# Nanobody edits against a HicB family antitoxin

The target was a bacterial HicB family antitoxin from a type II toxin-antitoxin system, possibly a single domain of it. The site comprised a helical stretch and the loop region that follows it toward the C-terminus.

Target sequence: MIVPLSKVRLRQDEDGVWIAKSSLLPGCHAHGRDRGEATLRFQQAAKVHLEALLETGRPIPPAFRDKFILAA

Starting nanobody (VHH): QVQLVESGGGLVQAGASLRLSCAASGSFSGTYVLRMGWYRQAPGKQRELVAAIRILLDTINYADSVKGRFTISRDRAKNMVYLQMNSLKPEDTAVYYCNFRLRSRGRKYDSWGQGTQVTVSS

Backbone model:
């Protein structure tokens, strides 16, 4: 899991579509027919999003920086 | 700059085990590590990947020739990377190099150790 499940926010819109987001990764979201599908698709989108940030040299979101930093 | 120093090499008989260690030191400010790994180079051959850890998901890749015999691991608190080498064969004879792929100020680069010799006799 790229984003811990406890940090994935799920809501259902007026058409019954499930939307997954996280404040840890702004601008990344996914949707699905149920919570499971929305969550799975969100984790796939988050992986792609973070990989793009790493490849392009863009700032890594604060929640993910620690795993890439060498210990002091 | 990140500096890498390997240790744990030596001369052993076929079937033996060795554990290689890699210690990272130097200035880490503003530096992210993207990948940690071990490469080896035998005389007359190109340097080849042995094992690597990609940091984003902690995924591990092994060369086919070492799968099931070698294990890469790390101690994050100590900035150490290890290679446990079991069931060693003469074809494992090589200089083993530690490699980190790093990112600093948006630029990717590799840091390499100077290598440690592993020699496996029949």
């Amino acid at each position: 899991m790229i984003v811990p499940l406890s940090k994935v926010r799920l809501r259902q819109d007026e058409d019954g579509v499930w939307i997954a987001k996280s404040s840890l990764l702004p601008g990344c979201h996914a949707h699905g027919r149920d919570r499971g599908e929305a969550t799975l698709r969100f984790q796939q989108a988050a992986k792609v999003h973070l990989e793009a940030l790493l490849e392009t040299g863009r700032p890594i979101p604060p929640a993910f920086r620690d795993k890439f930093i060498l210990a002091a | 700059q990140v500096q890498l120093v390997e240790s744990g090499g030596g001369l052993v008989q076929a079937g033996a085990s060795l554990r290689l260690s890699c210690a990272a030191s130097g200035s880490f400010s503003g530096t992210y590590v993207l990948r940690m790994g071990w490469y080896r180079q035998a005389p007359g051959k190109q340097r080849e990947l042995v094992a690597a850890i990609r940091i984003l998901l902690d995924t591990i890749n092994y060369a086919d020739s070492v799968k099931g015999r070698f294990t890469i691991s790390r101690d994050r608190a100590k900035n150490m990377v290890y290679l446990q080498m079991n069931s060693l064969k003469p074809e494992d004879t090589a200089v083993y190099y530690c490699n980190f792929r790093l990112r600093s100020r948006g630029r990717k680069y590799d840091s390499w150790g100077q290598g440690t010799q592993v020699t496996v006799s029949s």

Residues are numbered sequentially along each chain, not by an antibody scheme. All structures and binding outcomes here were computed, not measured. Each variant was compared with the baseline, the best design up to that point, and every edit was to the binder.

## G30S/L34I

With G30S/L34I in CDR1, the target was predicted to be engaged far worse than by the starting design. Binder G30 had made no steady contact, while L34 had rested against target F68. The variant gave no reliable pose, leaving the cause unclear.

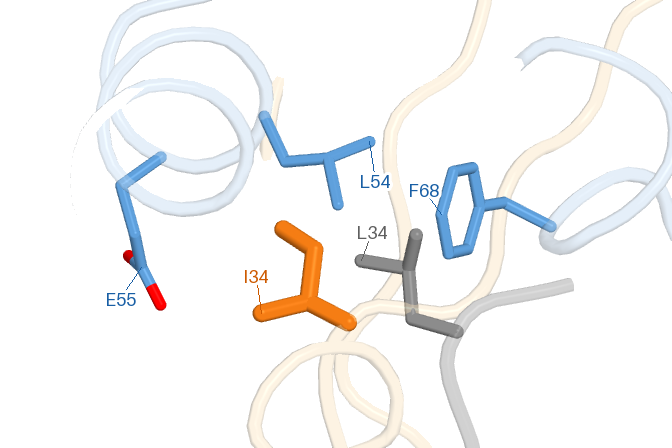
L34I is shown near target L54, E55 and F68, with the old side chain gray, the new one orange and target residues blue. Each close-up shows one of several predicted models, with close polar atoms joined by dashes; the text goes by what most predictions agree on, which may be fewer bonds.

## L34I/L57F

Taken as a pair, L34I/L57F appeared roughly neutral for predicted binding and was not kept. I34 still met target F68, and in CDR2, F57 touched target I2 and K47 as leucine had. Binder R103 gained a hydrogen bond to the target L54 backbone, while binder V2 lost target L70.

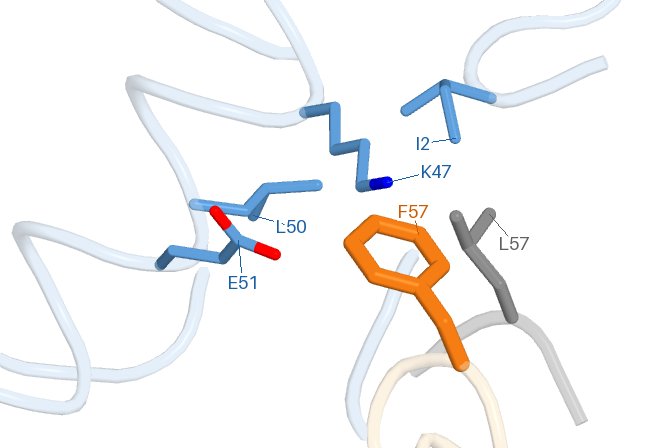
L57F is shown with target I2, K47, L50 and E51.

## L34I

The L34I variant was expected to show weaker binding than the baseline. No dependable pose emerged. Isoleucine branches closer to the backbone than leucine and may have fitted less well beside target F68 in this background.

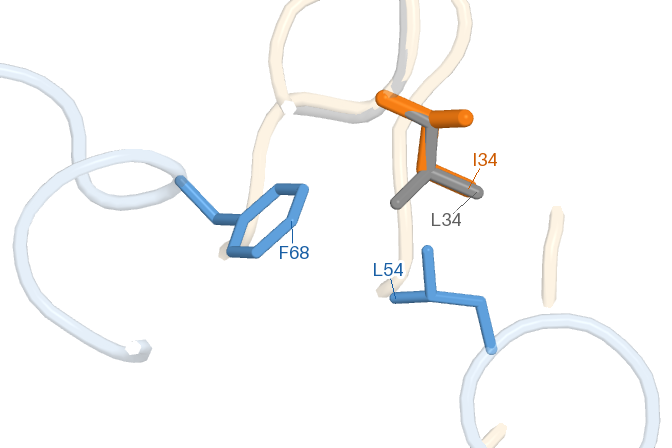
L34I is laid onto the earlier design's pose, beside target L54 and F68.

## G30S/L56I

In this model, G30S/L56I left the binder better at binding the target, and it became the baseline. In CDR2, L56 had touched target L50, L54 and F68 and hydrogen-bonded through the backbone to K67. I56 gave up that bond but added K47 and E51, lying along more of the helix.

S30, like the glycine, made no steady contact. Its neighbor T31 gained packing and a backbone hydrogen bond with target L70, and binder Y32 shifted from target I60 to L54. Neither edit was tested alone, so the credit belonged to the pair.

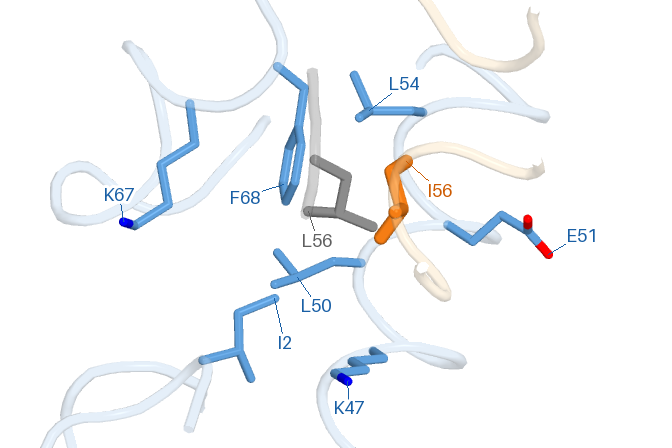
L56I is shown with target K47, L50, E51, L54, K67 and F68.

## Y32N

The binder with Y32N was predicted to bind far less avidly than the baseline. The CDR1 tyrosine had lain against target L54, R65, F68 and I69 and hydrogen-bonded to the R65 backbone. Asparagine kept only L54 and bonded to the K67 backbone instead. A small polar group probably could not replace a ring spanning helix and loop.

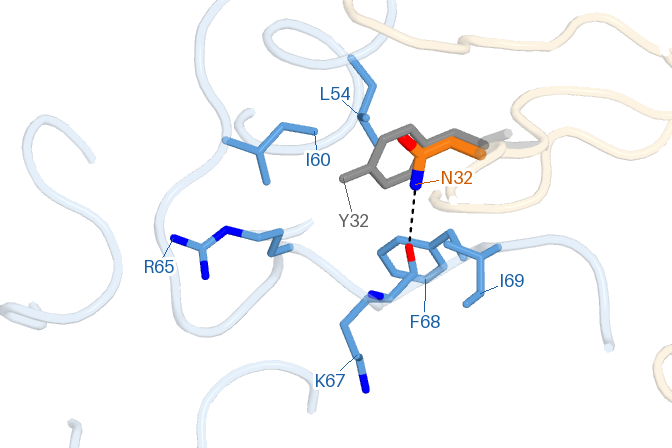
Y32N is shown with target L54, R65, K67, F68 and I69.

## I56L/L57T

With I56L/L57T in place, modelled engagement of the target fell far below the baseline. L56 picked up target I2 but lost K47 and L54. The shorter, more polar T57 kept K47 but lost V48 and E51. Binder Y32 also let go of target L54 and R65. Thinner coverage of the helix was a plausible cause.

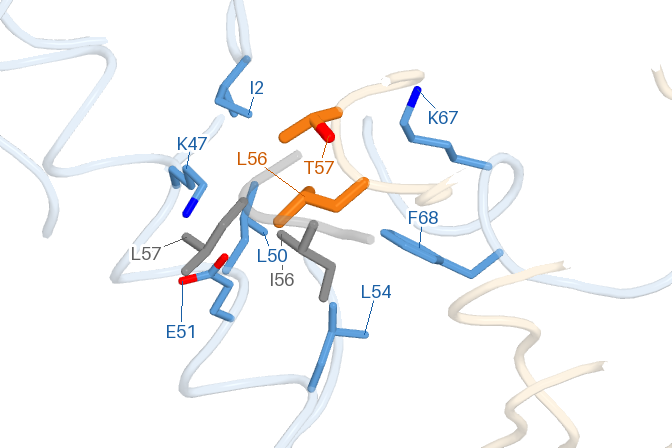
I56L/L57T is shown with target I2, K47, L50, E51, L54 and F68.

## L34I/S104D

Taken together, L34I/S104D appeared to favor binding in the prediction and became the baseline. Binder L34 by now touched target L54, and I34 added E55. Position 104 in CDR3 made no steady contact as serine or aspartate, but adjacent R103 traded its hydrogen bond to the target E55 backbone for bonds to the L53 and R58 backbones.

Since L34I alone had hurt predicted binding earlier, the gain may have depended on S104D or on the changed background.

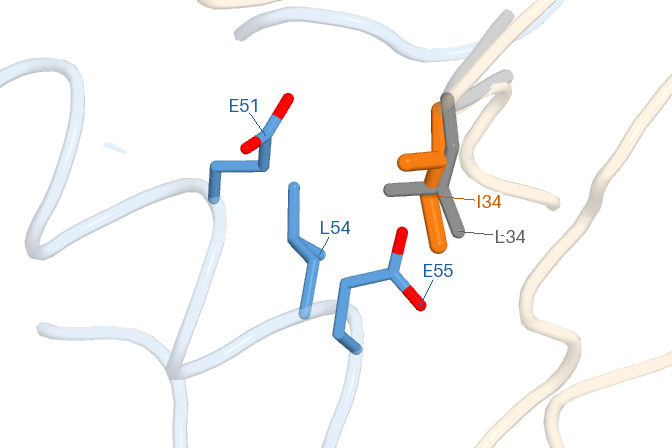
L34I is shown with target E51, L54 and E55.

## F28W/L102I

The F28W/L102I variant was expected to bind more weakly than the baseline. In CDR1, W28 kept phenylalanine's contact with target L70 and added hydrogen bonds to the L70 and A71 backbones. In CDR3, L102 had grazed L70, whereas I102 made no steady contact. That small loss did not clearly explain the result, and the added bonds did not prevent it.

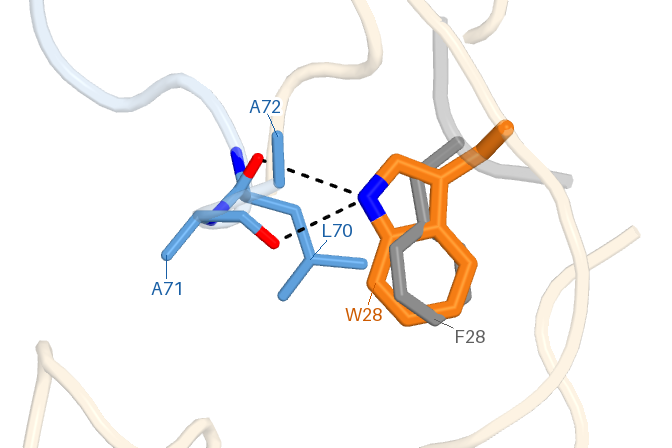
F28W is shown with target L70, A71 and A72.

## F28W/Y32L

In this model, F28W/Y32L left the binder far worse at binding, with no trustworthy pose. Leucine lacked the ring and hydroxyl with which Y32 had engaged target L54, R65, F68 and I69. That fitted the Y32N result, although W28, replacing a contact with target L70, may have contributed.

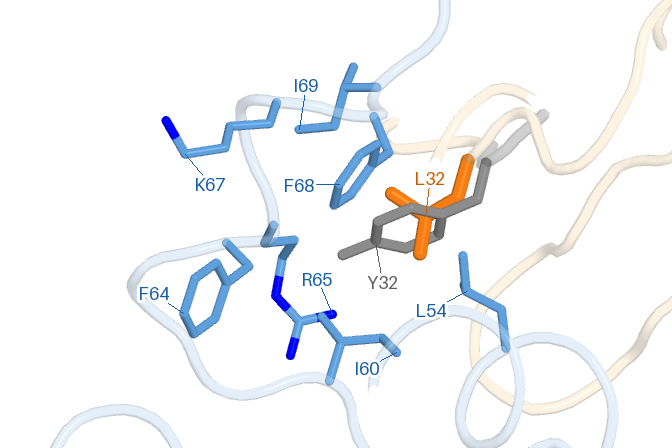
Y32L is shown with target L54, R65, F68 and I69.

## Y32V/L57Y

The binder with Y32V/L57Y was predicted to bind far less avidly than the baseline and could not be placed with confidence. Valine was probably too short to bridge helix and loop as Y32 had. The effect of a bulkier residue at 57, where leucine had met target K47 and E51, could not be separated out.

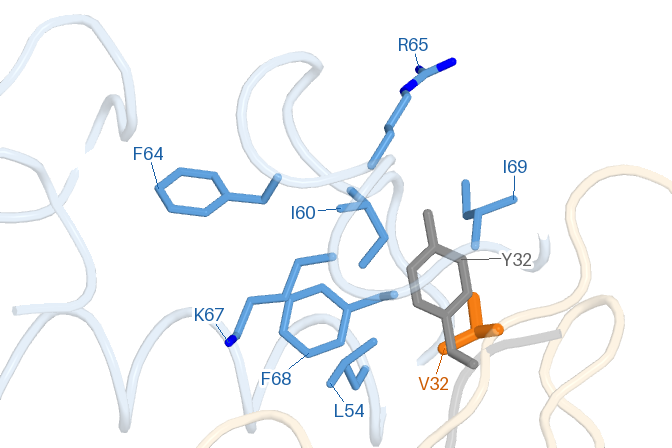
Y32V is shown with target L54, R65, F68 and I69.

## T31P/I34L

With T31P/I34L in place, the target was predicted to be engaged worse than by the baseline. P31 preserved threonine's packing and backbone hydrogen bond with target L70. L34 kept target L54 but lost E55, and binder R103 exchanged its bond to the target L53 backbone for one to E55. This partial reversal of the L34I/S104D contacts suggested that isoleucine now suited position 34, though proline could also have mattered.

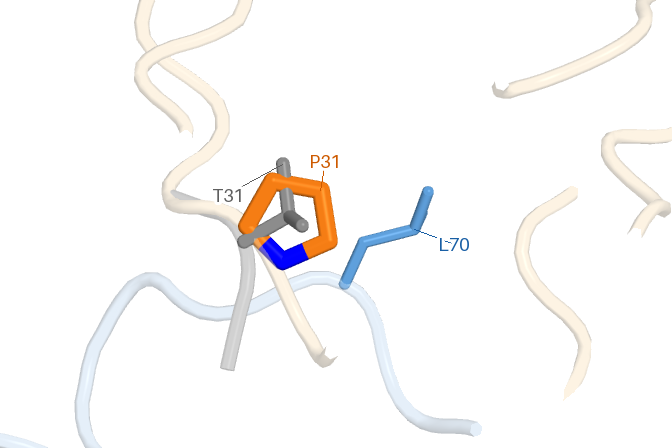
T31P is shown beside target L70.

## R103K/G106F

Taken jointly, the CDR3 edits R103K/G106F appeared to strongly disfavor predicted binding. R103 had hydrogen-bonded to the backbones of target L53, G57 and R58 at the end of the helix. Lysine retained the charge and packing on L54 and G57, but lost those bonds and I60. Arginine's branched guanidinium probably reached several carbonyls as a single amine could not. F106 also lost glycine's faint contact with target G57.

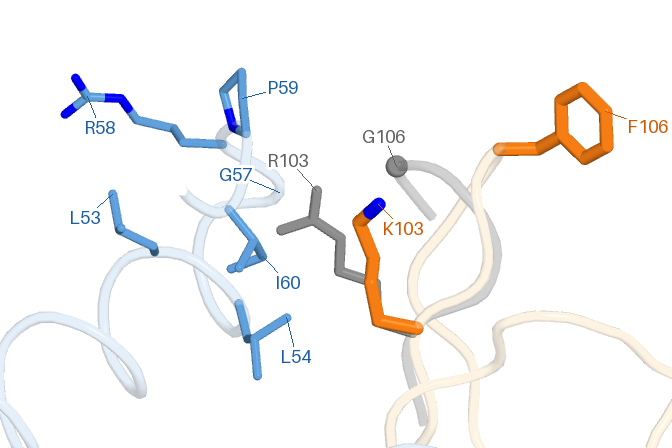
R103K/G106F is shown with target L53, L54, G57, R58 and I60.

## V33M/R101Y

The V33M/R101Y variant was expected to show far weaker binding than the baseline. In CDR1, M33 kept valine's backbone bond with target F68 and its packing on L70. In CDR3, Y101 only brushed target E55, where arginine had formed a salt bridge. Binder K108 lost its bridge to E55 too, and a new one from binder R35 apparently did not compensate.

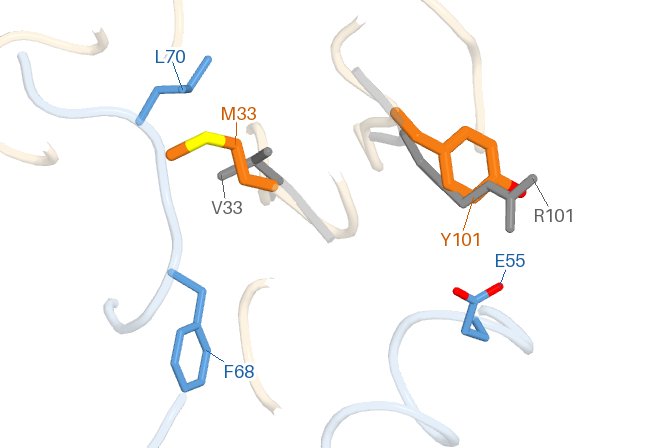
V33M/R101Y is shown with target E55, F68 and L70.

## I56L/R103Y

In this model, I56L/R103Y made the binder far poorer at binding, and no reliable pose was found. The pair replaced both the isoleucine against target K47, E51, L54 and F68 and the arginine at the helix end. Either change could have been responsible.

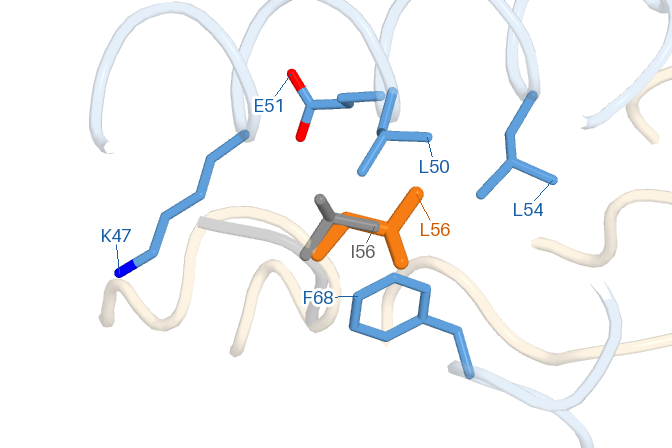
I56L is laid onto the earlier design's pose, beside target K47, L50, E51, L54 and F68.

## T31Y/R103Y

The binder with T31Y/R103Y was predicted to bind far less avidly than the baseline and lacked a dependable pose. Tyrosine added bulk where T31 had met target L70. Losing R103's hydrogen bonds was a likely factor, as in the earlier variants at that position.

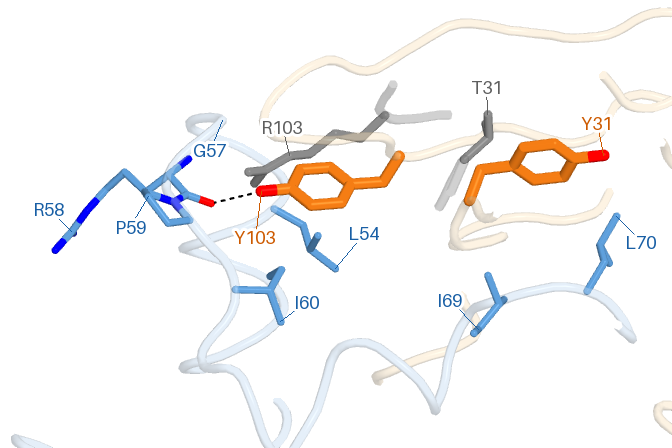
R103Y/T31Y is shown with target L54, G57, R58, I60 and L70.

## G106P

With G106P in place, modelled engagement of the target improved, and this variant became the baseline. Proline, like glycine, only skimmed target G57, so contacts did not explain the gain. Its ring restricts the backbone and may have steadied CDR3 near R103.

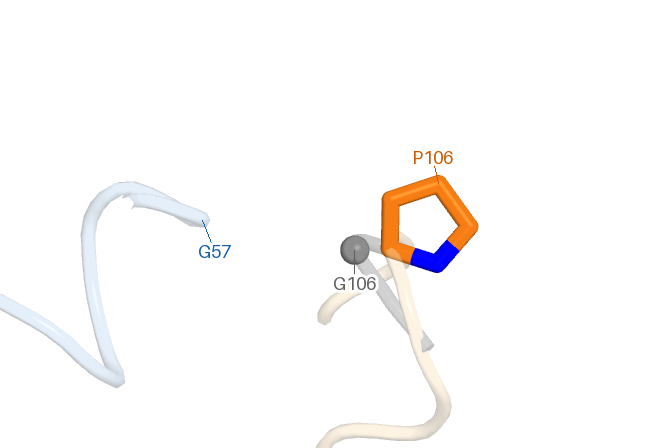
G106P is shown beside target G57.

## R101L/R103Y

Taken as a pair, R101L/R103Y appeared to strongly disfavor predicted binding. Uncharged L101 lost the salt bridge to target E55. Y103 still lay against target L54 and G57 and bonded to the G57 backbone, but lost I60 and arginine's bonds to L53 and R58. Nonpolar contact seemed a poor substitute for these polar links.

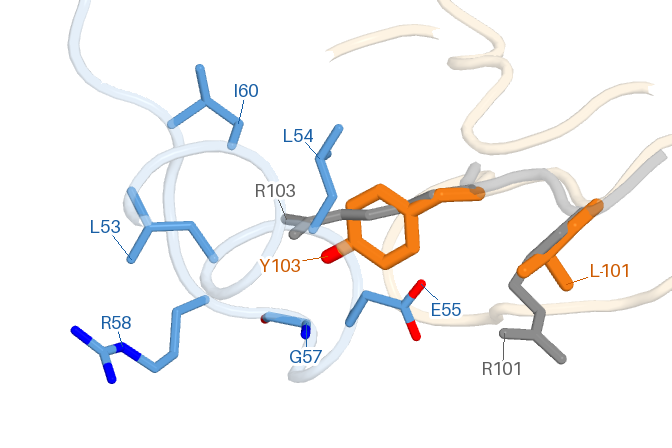
R103Y/R101L is shown with target L53, L54, E55, G57, R58 and I60.

## R103W

The R103W variant was expected to bind far more weakly than the baseline and yielded no credible pose. This single edit isolated the importance of R103. A rigid, neutral indole presumably could not reproduce its hydrogen bonds to the target L53 and R58 backbones.

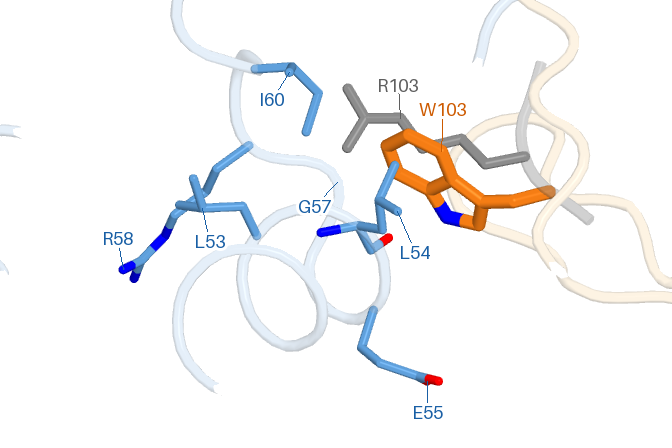
R103W is shown with target L53, L54, G57, R58 and I60.

## The resulting design

The best design carried G30S, L34I, L56I, S104D and G106P. It had a confidently modelled interface and was predicted to bind far better than the start.

Final sequence: QVQLVESGGGLVQAGASLRLSCAASGSFSSTYVIRMGWYRQAPGKQRELVAAIRIILDTINYADSVKGRFTISRDRAKNMVYLQMNSLKPEDTAVYYCNFRLRDRPRKYDSWGQGTQVTVSS

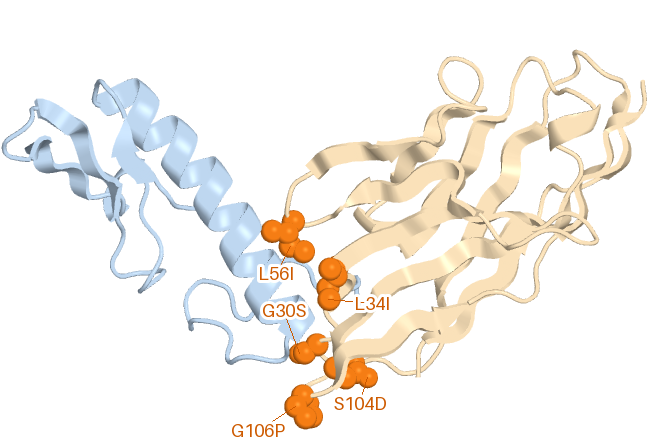
The final complex is shown with the target pale blue, the binder pale orange and side chains that differ from the start as orange spheres.

## What the target wanted from a binder

Along the target loop, the predictions favored backbone pairing from binder T31 and V33 to target L70 and F68. Binder V2, F28, N79, F100 and L102 helped surround target L70, and tyrosine at 32 linked loop and helix.

Along the helix, they favored aliphatic side chains at binder I34, I56 and L57, although isoleucine at 34 depended on context. Positive charges met the target's glutamates: binder R54 paired with E51, and R101 and K108 with E55. Arginine at 103 bonded to the backbone at the helix end, and proline was preferred at 106 despite minimal contact.

The predictions argued most clearly against shrinking Y32 or replacing R103, even with lysine. Variants that removed the charge at 101, restored leucine at 56 or placed tryptophan at 28 also fared worse, but those edits were only tested in pairs.